Client: A proline sits in a loop between helices at the site I want to bind. The target is NAD(P)H-dependent oxidoreductase subunit E from a Bacillota bacterium, or possibly one domain of it.

Target sequence: MAILMVSVCAGTSCHLLGNQAIVDVLENMPPSLQKQVKFGYTSCLGDCGEGPCVTIGDKVLKHASPERVLDMIKEELAAKK

Starting minibinder: SKSAVFKRLTKLVKGASPDTAEEVIDEMYNVGKTFLEAIGAKEAIKKLDALHKKAKAMLKEWGKPGAKTVLIIYRANIEDIIDNA

Predicted complex (target, then binder):
Amino acid sequence: MAILMVSVCAGTSCHLLGNQAIVDVLENMPPSLQKQVKFGYTSCLGDCGEGPCVTIGDKVLKHASPERVLDMIKEELAAKK
Amino acid sequence: SKSAVFKRLTKLVKGASPDTAEEVIDEMYNVGKTFLEAIGAKEAIKKLDALHKKAKAMLKEWGKPGAKTVLIIYRANIEDIIDNA
Repeated sequence: MAILMVSVCAGTSCHLLGNQAIVDVLENMPPSLQKQVKFGYTSCLGDCGEGPCVTIGDKVLKHASPERVLDMIKEELAAKK
Repeated sequence: SKSAVFKRLTKLVKGASPDTAEEVIDEMYNVGKTFLEAIGAKEAIKKLDALHKKAKAMLKEWGKPGAKTVLIIYRANIEDIIDNA
């Protein structure tokens, strides 16, 4: 069973209000997704103007939203099959 | 079909507002339940019933600012129930 690593930017400039909805979704994903995904926080690596930023596997999603994060997670998991 | 159900759920979420969110939760429930009943998935219906109650509770707790997030979570969980039915 492959584990997909997801990192949510917690940097002050990328900012807390925009990424809380993303964290809420990640915490409430369906069980089948939750067992394939591990998520955590990371420092902002530099491009705060394009936040919220979420790293999904080895790809970076800029201007992230809860829906886009879920879609990309599903796409990445499907690609590994 | 499963694909048609998922498309309908997506349209419901996209068309929703904080003021219509509870109504949309009920319609999403009906869409999912109709499909699960059609395929005889009684255990999945029990899961959907529990999820429906949780979605309404989350909407009450998170209020209008969280309404869209509740719908996105609800859709993802309905789709998972259907996929595993």

How do they meet?

Consultant: Every structure and binding effect I describe is a computed prediction, not an experimental finding. The binder mainly uses helix 4. Its Ala76, Asn77 and Asp80 gather around that proline, target Pro30, with Asn77 hydrogen-bonding to the backbone of target Asn28 and Asp80 to target Ser32.

Binder Ile72 rests on target Pro66 and Glu67, and binder Ile73 on target Val25 and Asn28. Binder Arg75 and Glu79 form salt bridges with target Glu67 and Lys74, respectively. From helix 3, binder Trp62 leans against target Asp24.

Client: Taking that as the working design, evaluate the effect of K14R/I72K/A76Y/E79W on affinity.

Consultant: Predicted affinity decreases sharply, and no reliable bound arrangement emerges. The edits put a charge where binder Ile72 meets target Pro66, a large ring beside target Pro30, and tryptophan in place of the partner of target Lys74. Crowding or a buried charge could be responsible, but I cannot separate the four edits.

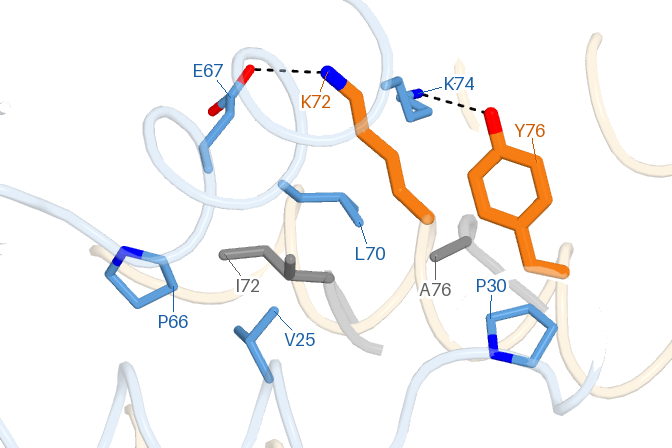
A76Y and I72K near target Pro30, Pro66 and Glu67, with old side chains gray, new ones orange and target residues blue. Each close-up shows one of several predicted models, with close polar atoms joined by dashes; a bond that most other predictions lack is treated as absent in the text.

Client: Does I73V/E79K reduce affinity?

Consultant: No, predicted affinity seems steady, although the binder sits differently. Its Val73 lies against target Pro66 and Glu67, where isoleucine meets Val25 and Asn28, and its Lys79 has no lasting partner. With the whole pose changed, this says little about either edit in the original arrangement. The working design stays.

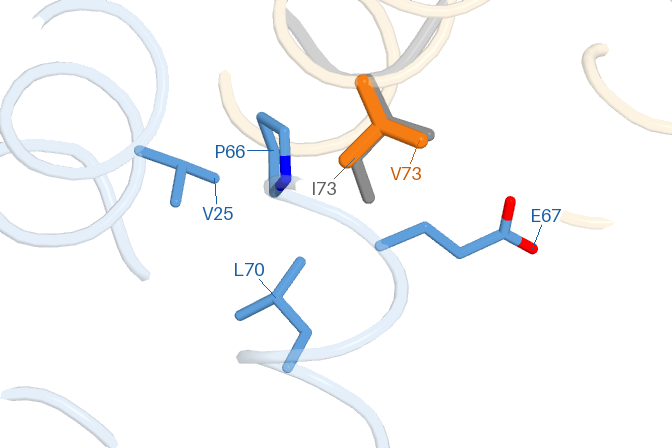
I73V with target Val25, Pro66 and Glu67, the old binder overlaid on the new pose.

Client: Help me understand how E79D affects recognition of the target.

Consultant: Recognition looks essentially the same in the prediction. The shorter acid hardly reaches target Lys74, and binder Arg75 also loses its salt bridge to target Glu67. Both pairs seem dispensable here, perhaps because water competes well for their charges. The edit is not kept.

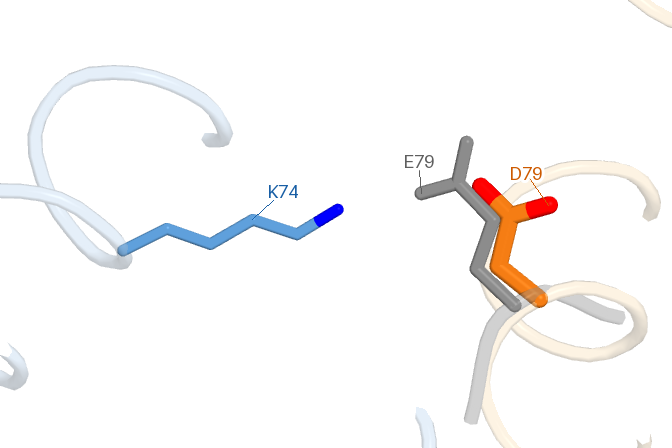
E79D beside target Lys74.

Client: Would the K14M/M58F/A76L/N77S variant bind better or worse than the working design?

Consultant: Far worse, by prediction, with no dependable pose. Leucine adds bulk beside target Pro30, while serine may be too short to keep binder Asn77's hydrogen bond to the target backbone. Binder Met58, which grazes target Asn28, changes too, so the cause remains open.

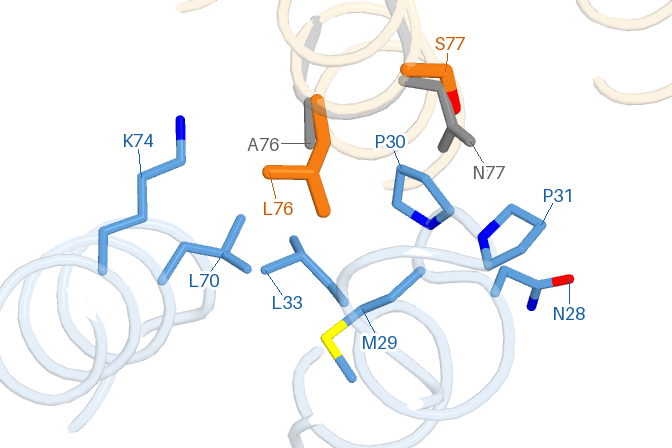
A76L and N77S near target Asn28, Met29 and Pro30.

Client: After I72F/I73L/D80M/N84S, does the binder attach better than before?

Consultant: No, it is predicted to attach less well, and in another pose. Binder Phe72 moves to target Asp24 and Asn28, while binder Leu73 takes over target Pro66 and Glu67. Binder Met80 loses the aspartate's contacts with target Pro30 and Ser32, and position 84 stays unengaged. Shape may matter here as well as hydrophobicity.

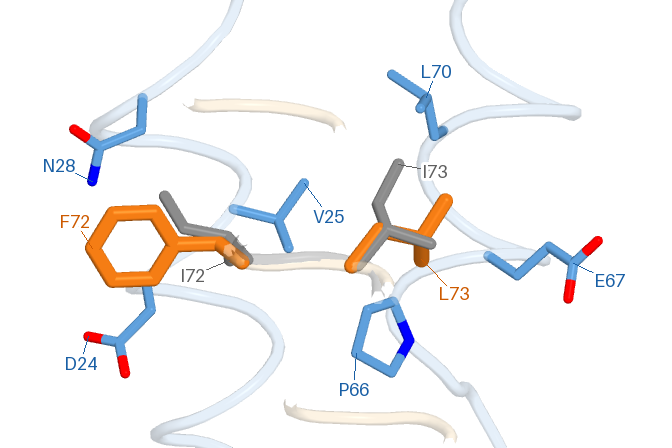
I73L and I72F with target Asp24, Asn28, Pro66 and Glu67, the old binder overlaid on the new pose.

Client: Characterise the binding outcome of G66K/K68M.

Consultant: Improved binding is predicted, and both edits enter the working design. Binder Gly66, in the loop before helix 4, has no regular partner, whereas lysine there reaches target Asp24 and forms a salt bridge. Binder position 68 makes no lasting contact either way. The new charge pair is the likelier explanation, though neither edit appears alone.

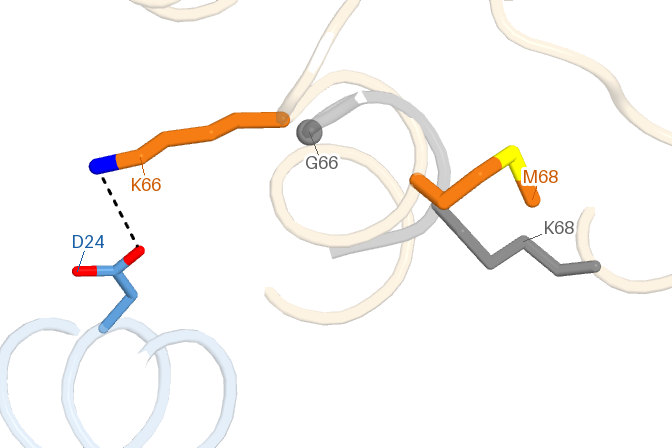
G66K and K68M with target Asp24.

Client: Evaluate the effect of N77H on affinity.

Consultant: Predicted affinity increases, and the edit is carried forward. Binder His77 keeps the hydrogen bond to the backbone of target Asn28 and the contact with Pro30, and also lies against target Met29. Its ring seems to suit this loop by offering both a hydrogen-bonding nitrogen and a broader packing surface.

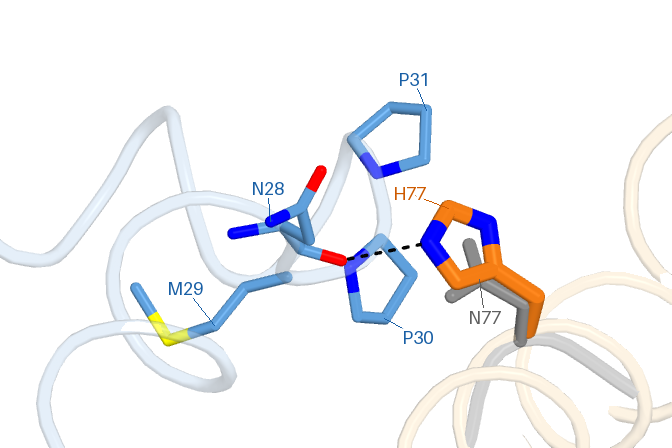
N77H against target Asn28, Met29, Pro30 and Pro31.

Client: Does V5R/K14R/E23K/F35H reduce affinity?

Consultant: No, computed affinity seems to increase, and all four edits join the working design. On binder helix 1, Arg14 forms a salt bridge with target Glu67 that lysine does not, plausibly through its longer reach and broader charged tip. The other three positions have no persistent target contact, but could contribute through the fold or overall charge.

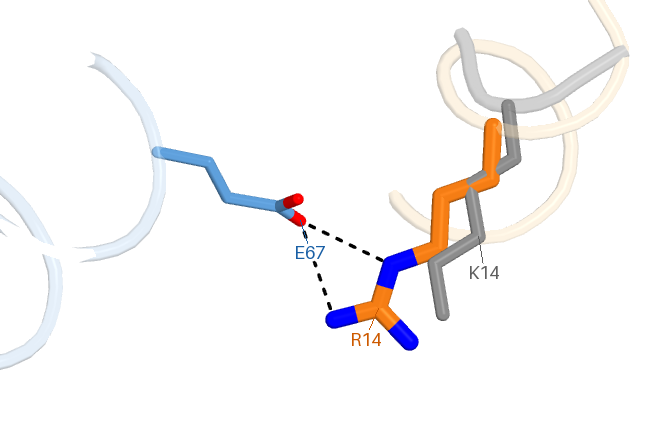
K14R beside target Glu67.

Client: How does K66V/I73M/R75L/E79R affect recognition?

Consultant: Modelled recognition suffers badly, and the binder cannot be placed with confidence. The edits remove its partners for target Asp24, Asp71 and Lys74, along with one of two for Glu67, and reshape the side chain on target Val25. Losing so much charge pairing together is a plausible cause.

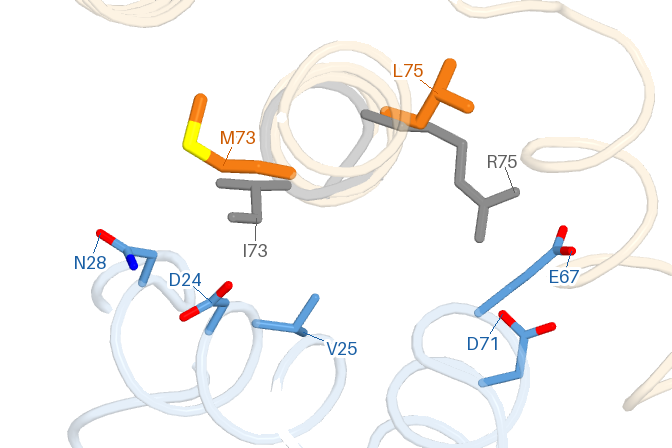
I73M and R75L overlaid on the earlier pose, near target Val25, Asn28, Glu67 and Asp71.

Client: Would I73K bind better or worse than the working design?

Consultant: Far worse, the prediction says, with no credible pose. Binder Ile73 covers target Val25 and Asn28, and lysine would bring a charge to that partly hydrophobic spot. The likely cost is stripping water from the charge while losing the isoleucine's fit.

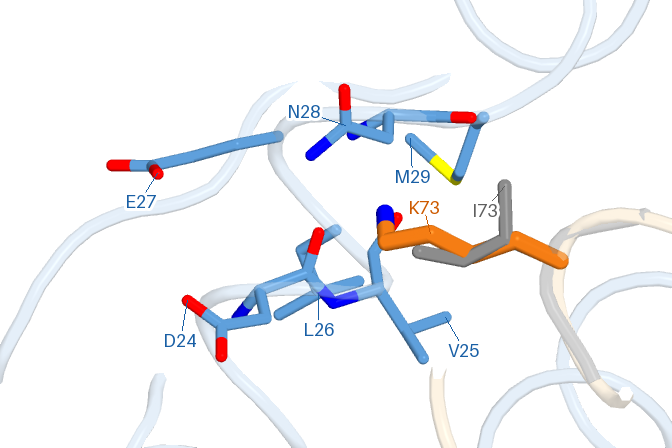
I73K overlaid on the earlier pose, near target Asp24, Val25 and Asn28.

Client: Does the binder attach better after K7R?

Consultant: No, it is expected to attach about as before. Neither lysine nor arginine at this helix 1 position engages the target, so the swap apparently offers nothing without a partner in reach. It is not adopted.

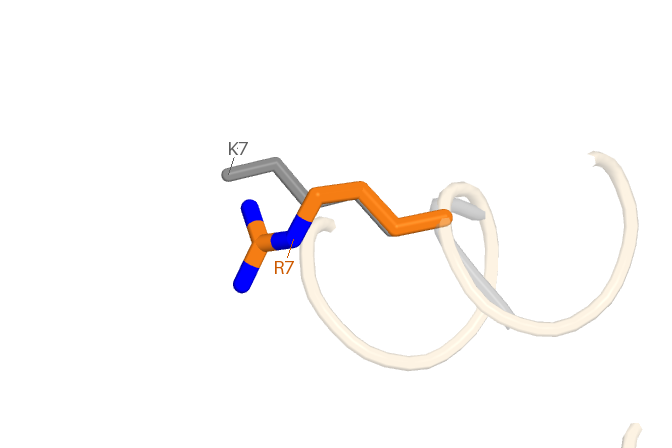
K7R, with no target residue near enough to draw.

Client: Characterise the binding outcome of M58F/K66T/R75E/E79R.

Consultant: Severely impaired binding is predicted. Binder Thr66 gives up the salt bridge to target Asp24, binder Glu75 those to target Glu67 and Asp71, and the unedited Arg14 also lets go of Glu67. Binder Arg79 brings a like charge near target Lys74. Binder position 58 only brushes target Asn28 either way, so mismatched charges seem the main problem.

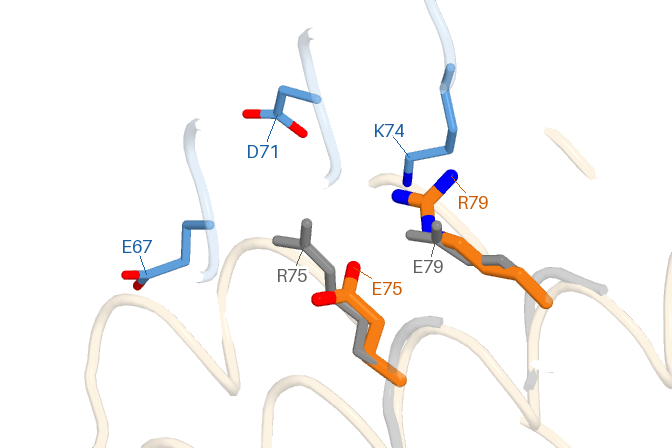
R75E and E79R with target Glu67, Asp71 and Lys74.

Client: Evaluate the effect of L9T/E43K on affinity.

Consultant: There is no discernible effect on predicted affinity, so the working design stands. These positions, on binder helices 1 and 3, have no stable target contact. Elsewhere, the bridges from binder Arg75 to target Asp71 and binder Glu79 to target Lys74 disappear, again suggesting that some charge pairs can be spared.

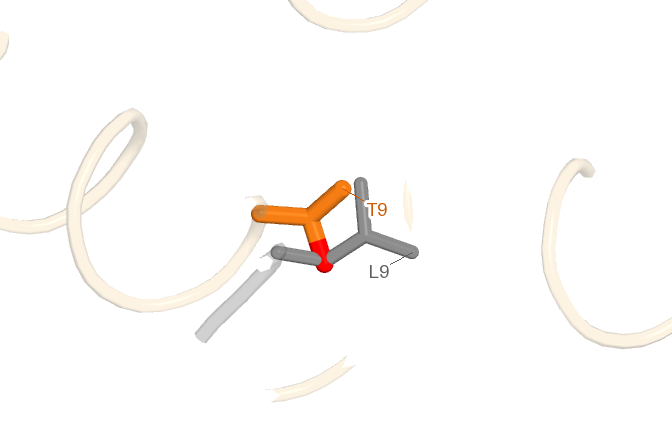
L9T, with no target residue within drawing distance.

Client: Does W62R/T69V/I73F/R75F reduce affinity?

Consultant: Yes, predicted affinity seems to decrease greatly, and no trustworthy pose remains. The binder gives up Trp62 against target Asp24 and Arg75 between target Glu67 and Asp71. Its Thr69, which skims target Ala21, Asp24 and Val25, loses a hydroxyl, and its Phe73 may crowd that same helix. Any of these could contribute.

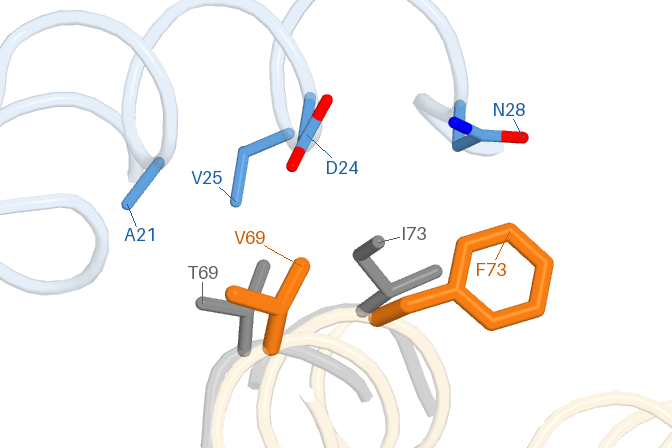
T69V and I73F overlaid on the earlier pose, near target Ala21, Asp24, Val25 and Asn28.

Client: What does R14V/K66R/R75M/E79R do to recognition?

Consultant: Recognition suffers in the prediction. Binder Arg66 preserves the salt bridge to target Asp24, but binder Val14 and Met75 abandon those to target Glu67 and Asp71, and binder Arg79 faces the positive target Lys74. I infer that the harm lies along this second, charged target helix.

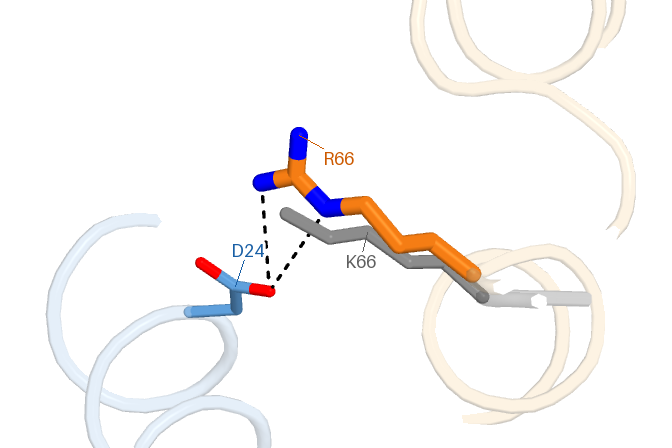
K66R beside target Asp24.

Client: Would T69N/A76I/H77F/E79Y bind better or worse than the working design?

Consultant: Much worse, as modelled, and its placement is uncertain. Phenylalanine's side chain cannot make binder His77's hydrogen bond to target Asn28, branched isoleucine may crowd target Pro30, and tyrosine offers target Lys74 no opposite charge. With binder Thr69 also changed, no single edit takes the blame.

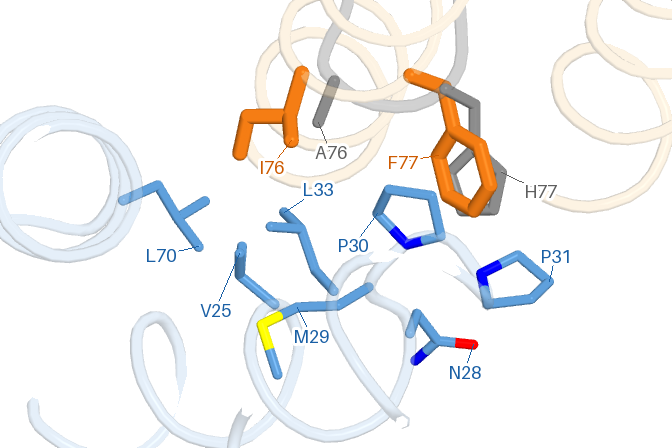
H77F and A76I near target Asn28, Met29, Pro30 and Leu70.

Client: After K66F/I72L/E79Q/D80V, does the binder attach better?

Consultant: No, it is predicted to attach far less well, without a convincing pose. The binder loses the charges that pair with target Asp24 and Lys74, and the group that hydrogen-bonds to target Ser32. Those losses may add up, though leucine could also fit target Pro66 less well than binder Ile72 does.

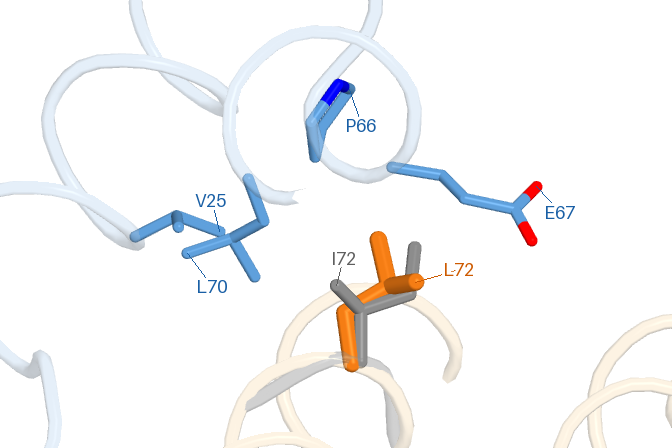
I72L overlaid on the earlier pose, near target Val25, Pro66, Glu67 and Leu70.

Client: Characterise the binding outcome of A76L/H77W.

Consultant: Impaired binding is predicted, despite added contact. Binder Leu76 keeps target Pro30 and reaches Leu70, binder Trp77 retains the histidine's contacts and adds target Pro31, and binder Ile72 gains target Val25. The bridge from binder Arg75 to target Asp71 goes, but L9T/E43K loses that harmlessly. The contacts do not explain this result.

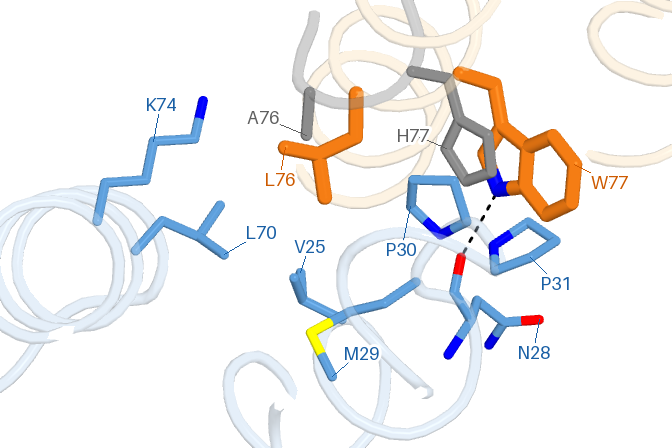
H77W and A76L near target Asn28, Pro30, Pro31 and Leu70.

Client: Evaluate the effect of I73R on affinity.

Consultant: Predicted affinity decreases steeply. Binder Arg73 still lies on target Val25 and Asn28, adding a hydrogen bond to Asn28 and a salt bridge to target Asp24, while binder Arg14 gains target Asp71. However, binder Trp62 and Lys66 both lose Asp24. Arginine may displace those partners, and since lysine also fares badly, a positive charge here seems costly even when paired.

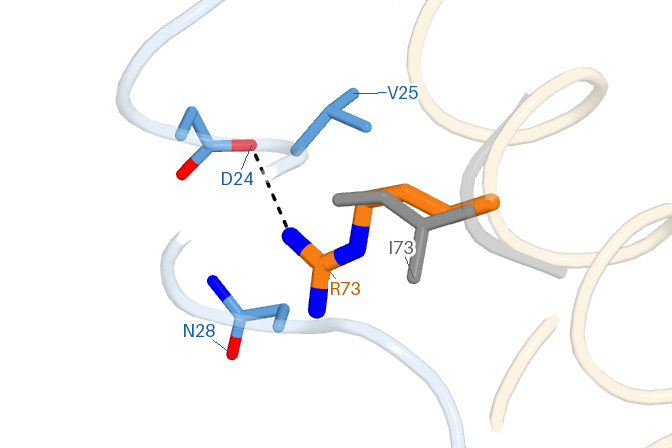
I73R with target Asp24, Val25 and Asn28.

Client: Which design comes out best overall?

Consultant: The one carrying V5R/K14R/E23K/F35H/G66K/K68M/N77H. It is predicted to bind far better than the start, with a confidently modelled interface.

Final sequence: SKSARFKRLTKLVRGASPDTAEKVIDEMYNVGKTHLEAIGAKEAIKKLDALHKKAKAMLKEWGKPKAMTVLIIYRAHIEDIIDNA

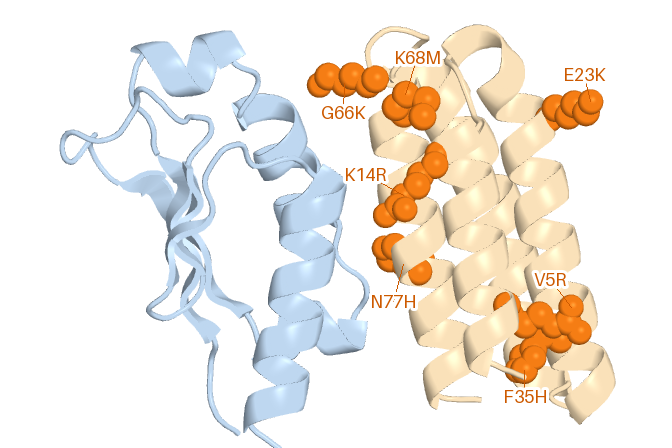
The whole final complex, with the target pale blue, the binder pale orange and side chains that differ from the start as orange spheres.

Client: What does this target want from a binder?

Consultant: The predictions favor a compact hydrophobic centre on binder helix 4: Ile72 against target Pro66 and Glu67, Ile73 against target Val25 and Asn28, and small Ala76 against target Pro30. Beside it they favor residues that both pack and hydrogen-bond, with binder His77 on the target's Asn28 to Pro30 stretch and binder Asp80 reaching target Ser32. Histidine is the only gain isolated by a single edit.

Around that centre they favor complementary charges. Binder Lys66 pairs with target Asp24, which binder Trp62 also touches, and binder Arg14 and Arg75 meet target Glu67, with Arg75 extending to Asp71. Binder Glu79 pairs with target Lys74, though that bridge seems expendable.

They disfavor a positive charge at binder position 73, enlarging positions 76 and 77 together, and removing or reversing several interface charges at once. Extra contacts alone do not ensure better predicted binding; the favored designs add theirs while preserving the existing packing and hydrogen bonds.